Designing an antibody Fv against a Micromonosporaceae flavin reductase

A tyrosine in a loop of the target, a flavin reductase from Micromonosporaceae, meets both chains of the starting antibody. Around it lie further loop residues and helical stretches rich in arginine.

The target sequence is: MIGPQERWYRHMRRLAQRRYPTGRHLPAYSYSCQTCRDPWPCAPARLALLIGFRGDRVGLMMYLAVHLTRALRAMPDTHPALIAGQILYWVPRRRQ

The starting heavy and light variable domains are: VH: QVELVQSGAEVKKPGESLKISCKGSGYTFTNHWIGWVRQAPGKGLEWMGEILIKTGVTEYSPSFQGQVTISADKSISTAYLQWSSLKASDTAMYYCARVDGDSNVLKYWGQGTLVTVSS VL: DIALTQPASVSGSPGQSITISCTGTSSDIGGGYHVSWYQQHPGKAPKLMIYEDNKKSSGVSNRFSGSKSGNTASLTISGLQAEDEADYYCSSRDVIFFHFVFGGGTKLTVL

In silico complex, binder last:
């Protein structure tokens, strides 16, 4: 039986796999990079995400919002502004 | 000395409720995710879901969403797996395990709780 | 959507080397999802042997090694011993939603 939450998860997984083909710089559960151990998204991951979501900033923000939601709930001892800065607000603005 | 100790074996009838436990010691239990894994007799391992003890935040496998309840009592360092109405197909060994967030593995395992559901 | 396929059984004689395969879908293991391996003796809880494709867990014999090529991970046991007779599970984790998946398991028989 597939509920509304599961259908949404499957949709977001398919979107992410098409836009950010799986690379070596994926997040560990701690939101460090499983490869280089820098805070995720690490520099290589940020570049890959910007390339993969080229022309679709809204899609990128939606994908990162999934991770932000999990990170906020999973890291209660870290200030939310720091988590949001790490996961989501690194994305460049569309100015220029 | 990380240790996960599970509650004892259970023999139940279909339709009965059940809550089994997993008590952690030897570390700060509340800062860790505890996962639940099912193993039906003669079958493989199935991840059921997990809980962050400190916050009560849960994640369920799609196969088990709505079928079980994962909960915790952080004051006694204990995670729970609960059924409101058992079925014969719930007969299995149930393990708890501590998730290692850096390597994404189940590093420390409880001894298991055998649940038998029969008429 | 991640699924892991293992052979149901493998066998070997003492002193031989054996390999257990674990194959995912084309967009999973080959795309960067790490694979771990668990050993389970009858009546006992699983024990983590290998993590992050090829790293040995603490206390694991050098006879155990892991590798990954394409969308297939492999557990190799060299110098096979009677105590290696057990079930072996590969596992991976979806790093978008953090769902764990196990392979179906492989029964290793030491002849």

Every structure and outcome here is a computed prediction, untested by experiment. Numbering runs sequentially along each chain, without an antibody numbering scheme, and binder residues are marked heavy or light. Each round mutates the reference, meaning the best design so far, and is judged against it.

Can valine in place of heavy Asn104 be regarded as beneficial for engaging the target? No, it is predicted to be detrimental. This CDR-H3 asparagine hydrogen-bonds to the backbone of the loop tyrosine, target Tyr29. A valine side chain cannot make that bond, which may explain the setback, although its own placement is uncertain. The starting design remains the reference.

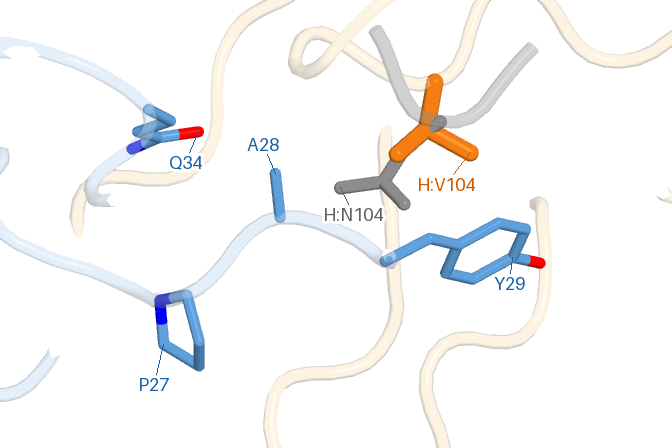
Valine (orange) in place of heavy Asn104 (gray), with target Pro27, Ala28, Tyr29 and Gln34 in blue. Throughout, dashed lines are the polar contacts of just the one model drawn; only those that persist from model to model count as bonds in the text.

Is it correct to say that a variant with tyrosines in place of heavy Trp33 and light Arg93 outperforms the reference? Yes, it is predicted to bind better. The old residues, in CDR-H1 and CDR-L3, both lie against target Tyr29, and so do the new rings. The tryptophan's hydrogen bond to that residue disappears, while light Tyr93 gains one to target Arg70.

Elsewhere, heavy Glu50 and heavy Val99 close against target Tyr29, light Asp1 pairs with target Arg10, and CDR-L1 loses backbone hydrogen bonds to target Thr22, Gly23 and Gln34. A closer fit around the tyrosine and less positive charge near the target's arginines could both help, but neither mutation can be credited alone. Both are carried forward.

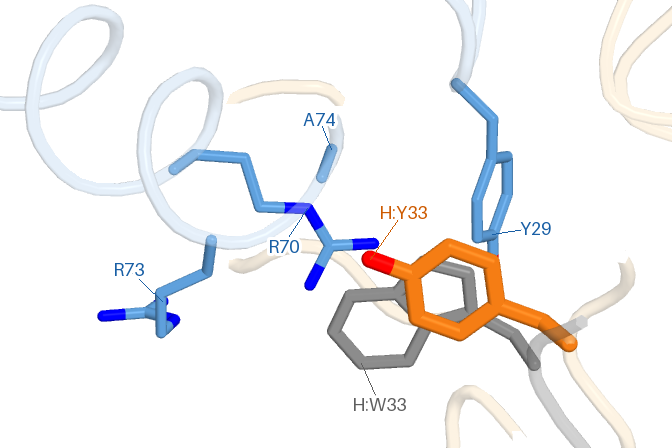
Tyrosine in place of heavy Trp33, with target Tyr29, Arg70, Arg73 and Ala74.

What is the verdict on methionine in place of light Phe100? The prediction is neutral. Either side chain at this CDR-L3 position rests against target Tyr29, suggesting that a flexible hydrophobic group can stand in for the ring. CDR-H3 gains hydrogen bonds to target Ser30 and Ser32, while light Asp1 loses its salt bridge. The reference keeps phenylalanine.

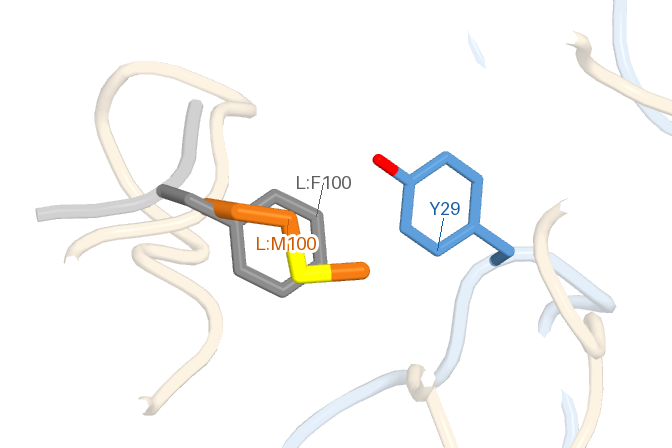
Methionine in place of light Phe100, beside target Tyr29.

With tyrosine in place of light His34, how well is the antibody expected to bind? Probably better than before. The CDR-L1 histidine touches target Gln34 and hydrogen-bonds to it. Tyrosine keeps the touch but bonds to target Thr35 instead, so its longer reach may offer a better-placed polar contact. This mutation joins the reference.

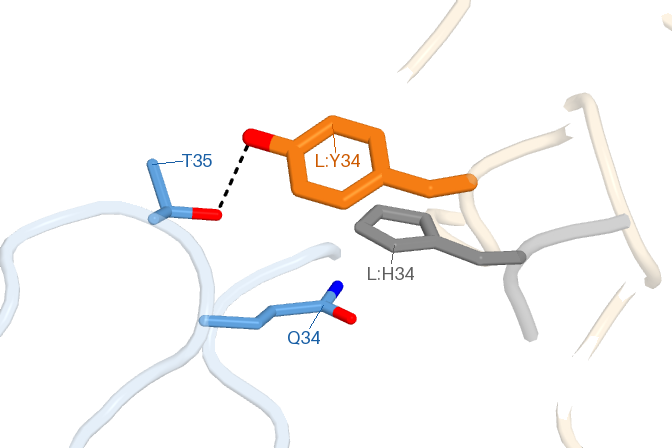
Tyrosine in place of light His34, with target Gln34 and Thr35.

Can threonine in place of heavy Gly101 be considered beneficial? No, it is predicted to be inconsequential. This CDR-H3 position bonds backbone to backbone with target Tyr29 and Ser30. Threonine preserves that pairing and adds contact with the tyrosine, while light Phe97 reaches target Arg13. The main chain seems to do the useful work here, and glycine stays.

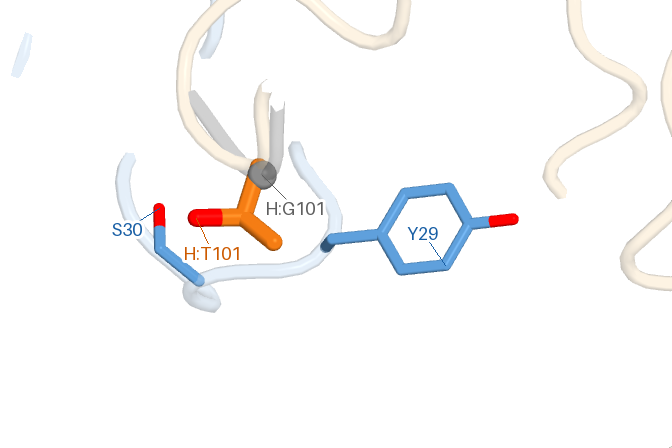
Threonine in place of heavy Gly101, with target Tyr29 and Ser30.

Does a variant with serine in place of heavy Asn31 and glutamate in place of light Tyr34 outperform the reference? No, it is predicted to underperform by a wide margin. The CDR-H1 asparagine only grazes target Asp77, whereas the tyrosine engages target Gln34 and Thr35. Losing the ring is thus the likelier cause, but the mutations come together and neither new residue can be placed reliably. Both are dropped.

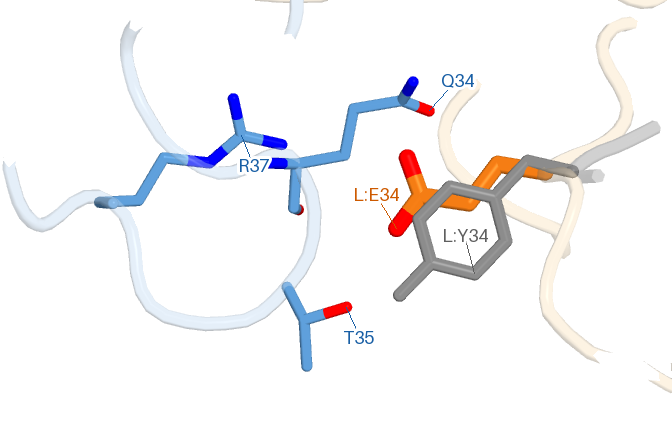
Glutamate in place of light Tyr34, with target Gln34, Thr35 and Arg37.

What is the verdict on leucine in place of light Phe97? It is computed to be beneficial. In the current reference, this CDR-L3 phenylalanine lies against only target Arg10, while leucine nestles among target Tyr9, Arg10 and Arg13. Light Phe98 also gains contact with target Tyr9, and heavy Asn104 bonds to the backbone of target Pro27. The smaller, branched side chain may fit this helix face more comfortably. Leucine is carried forward.

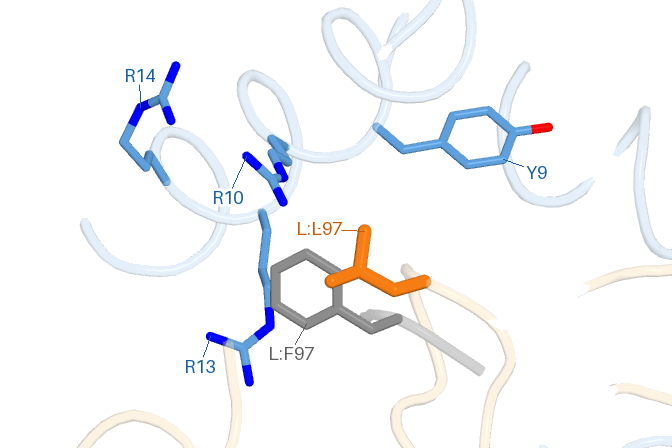
Leucine in place of light Phe97, with target Tyr9, Arg10, Arg13 and Arg14.

With leucine in place of heavy Tyr33 and tyrosine in place of heavy Gly101, how well is the antibody expected to bind? Probably less well than before. Leucine still meets target Tyr29 but no longer reaches target Ala74. The new tyrosine keeps glycine's backbone pairing and leans on target Tyr29 and Ser30. Polar contacts form elsewhere with target Arg70 and Ser32, yet heavy Glu50 and heavy Val99 lose their hold on target Tyr29. That disturbed pocket may be the cost, though either mutation could be responsible. Neither is kept.

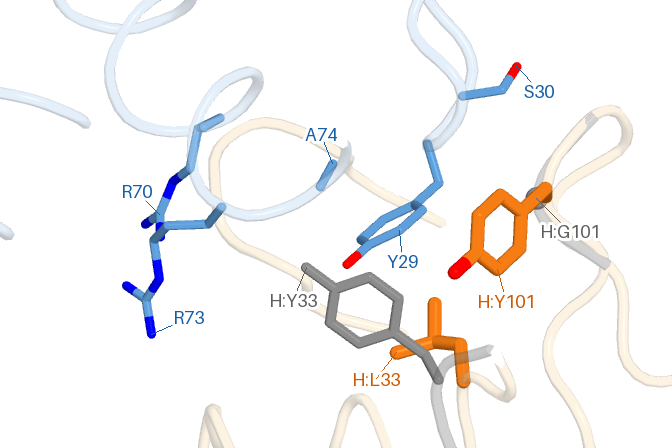
Tyrosine in place of heavy Gly101 and leucine in place of heavy Tyr33, with target Tyr29, Ser30, Arg70, Arg73 and Ala74.

Can glutamine in place of heavy Lys54 be regarded as beneficial? No, the modelled effect is detrimental. The CDR-H2 lysine forms a salt bridge with target Asp77. Glutamine hydrogen-bonds to the same aspartate and touches target Pro76, but these neutral contacts apparently do not make up for the charge pair. Lysine stays.

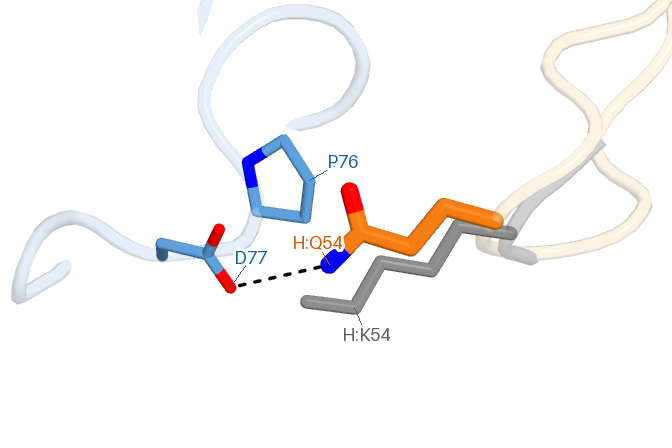
Glutamine in place of heavy Lys54, with target Pro76 and Asp77.

Is it correct to say that glycine in place of light Tyr93 improves on the reference? No, predicted binding is far worse. The tyrosine sits against target Tyr29 and hydrogen-bonds to target Arg70, whereas glycine makes no lasting contact. Other contacts with target Glu6, Arg10 and Pro27 also vanish. Removing the ring probably leaves a gap and may loosen CDR-L3. The reference is unchanged.

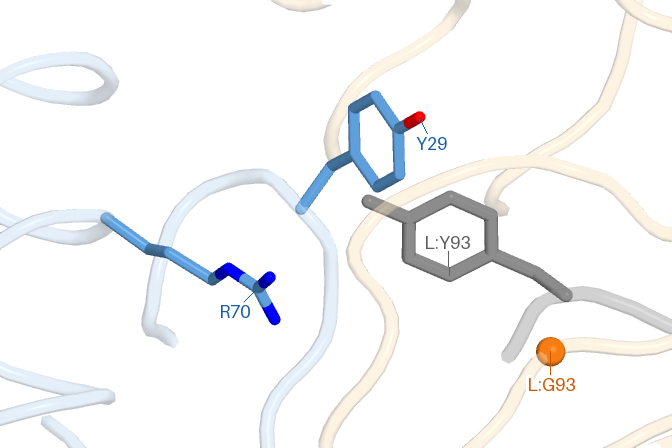
Glycine in place of light Tyr93, with target Tyr29 and Arg70.

What is the verdict on glutamate in place of light Phe98? It is predicted to be strongly detrimental. This CDR-L3 ring lies against target Tyr9, Val66 and Arg70. An acid might seem suited to the nearby arginine, but the modelling gives it no dependable position. The patch probably needs nonpolar bulk, and burying a charge is costly. Phenylalanine is retained.

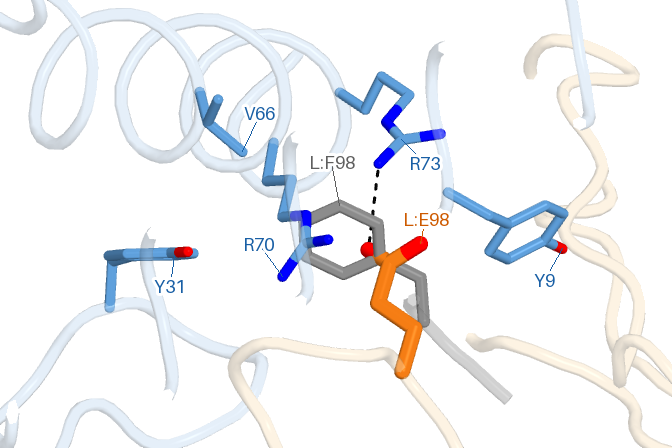
Glutamate in place of light Phe98, with target Tyr9, Tyr31, Val66, Arg70 and Arg73.

With tyrosine in place of heavy Leu52 and serine in place of heavy Asp102, how well is the antibody expected to bind? Probably much less well than before. In CDR-H2, tyrosine touches target Pro76 as leucine does. In CDR-H3, serine keeps the backbone bond to target Arg37 but loses aspartate's hydrogen bond to target Ser30. Giving up negative charge near an arginine may also hurt, but the contacts neither explain so large a drop nor single out a mutation. Both are discarded.

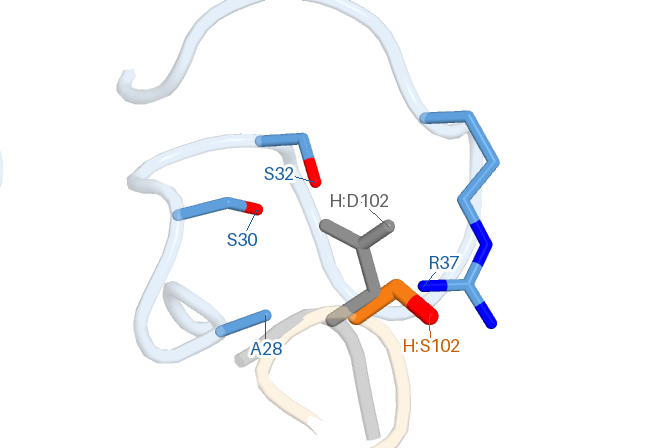
Serine in place of heavy Asp102, with target Ala28, Ser30, Ser32 and Arg37.

Can leucine in place of light Tyr33, together with phenylalanine in place of light Tyr34, be considered beneficial? No, the pair is predicted to be detrimental. These CDR-L1 positions still touch target Leu26 and Gln34 respectively, but phenylalanine has no hydroxyl for target Thr35. Light Asp1 gains a salt bridge to target Arg13, and heavy Asn104 loses its bond to target Pro27. The missing hydroxyl is a plausible cause, though it is not tested alone. Both tyrosines stay.

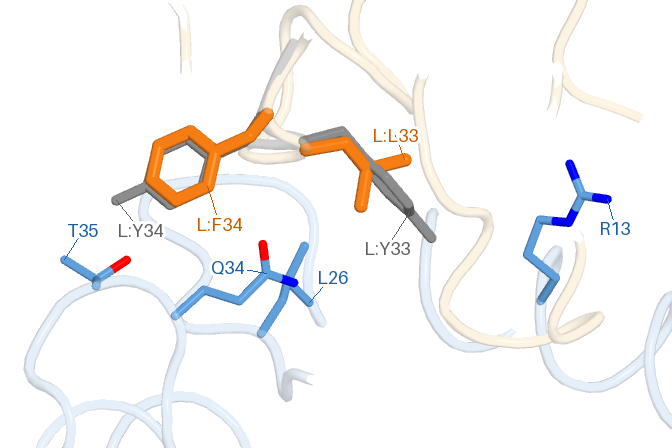
Phenylalanine in place of light Tyr34 and leucine in place of light Tyr33, with target Arg13, Leu26, Gln34 and Thr35.

Does a variant with threonine in place of heavy Ser103 and leucine in place of light Ile96 outperform the reference? No, it is computed to underperform. Serine and threonine alike only brush target Arg37 from CDR-H3. In CDR-L3, leucine keeps isoleucine's contacts with target Arg13 and Tyr63 and adds target His67. The bond from heavy Asn104 to target Pro27 is again lost, but the local contacts offer no clear explanation. Neither mutation is adopted.

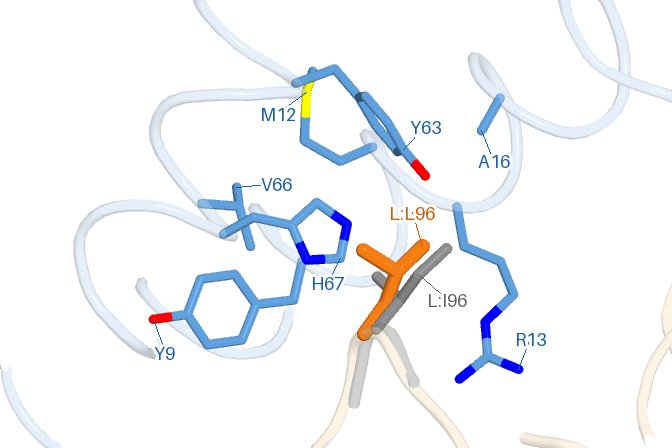
Leucine in place of light Ile96, with target residues including Arg13, Tyr63 and His67.

What is the verdict on leucine in place of heavy Val99? The predicted effect is strongly detrimental. Both side chains meet target Tyr29 from CDR-H3. With leucine, however, heavy Glu50 loses its hydrogen bond to that tyrosine, and contacts with target Glu6 and Pro27 disappear, although light Gly32 regains a backbone bond to target Gln34. The extra carbon may crowd the pocket and shift its neighbours. Valine stays.

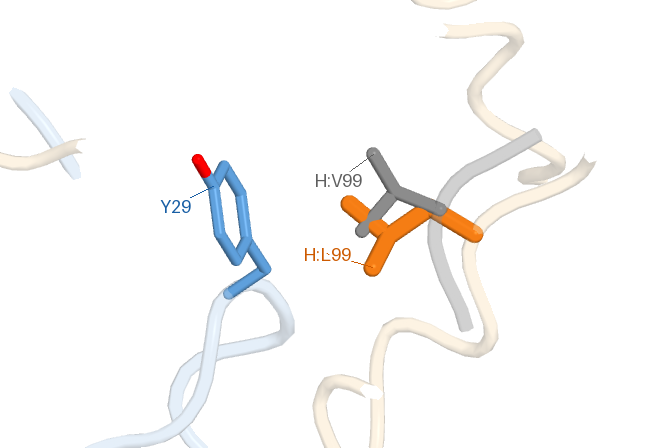
Leucine in place of heavy Val99, beside target Tyr29.

The best design overall emerges from the seventh round and is predicted to bind far better than the start, with a confidently modelled interface. It carries tyrosines in place of heavy Trp33, light His34 and light Arg93, and leucine in place of light Phe97.

Its sequence is: VH: QVELVQSGAEVKKPGESLKISCKGSGYTFTNHYIGWVRQAPGKGLEWMGEILIKTGVTEYSPSFQGQVTISADKSISTAYLQWSSLKASDTAMYYCARVDGDSNVLKYWGQGTLVTVSS VL: DIALTQPASVSGSPGQSITISCTGTSSDIGGGYYVSWYQQHPGKAPKLMIYEDNKKSSGVSNRFSGSKSGNTASLTISGLQAEDEADYYCSSYDVILFHFVFGGGTKLTVL

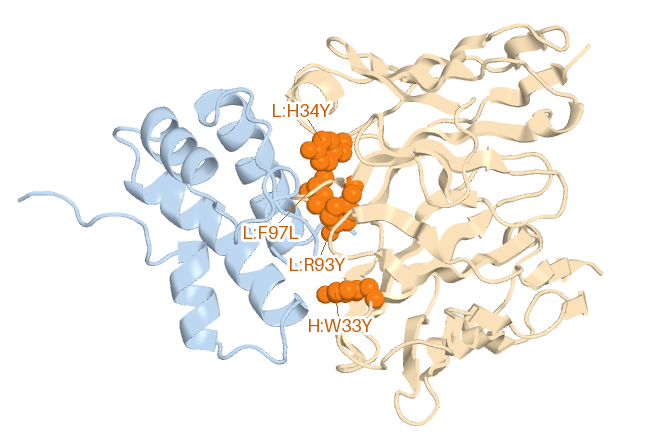
The whole final complex, with the target pale blue, the binder pale orange and the side chains that differ from the start as orange spheres.

Above all, the predictions favor a closely fitted pocket around target Tyr29. It uses aromatic rings at heavy 33 and light 93, a compact valine at heavy 99, and hydrogen-bonding side chains from heavy Glu50 and heavy Asn104. There is some freedom at light 100, which accepts methionine, and at heavy 101, where threonine preserves the backbone pairing.

Against the target's helices, they favor hydrophobic CDR-L3 residues, particularly leucine at light 97 and phenylalanine at light 98. Along its loops, they favor a tyrosine at light 34 that reaches target Thr35, a positive charge at heavy 54 facing target Asp77 and, less certainly, aspartate at heavy 102 beside target Ser30. They argue against hollowing out or crowding the tyrosine pocket, putting an acid at light 98, and removing the polar group at heavy 104 or the charge at heavy 54.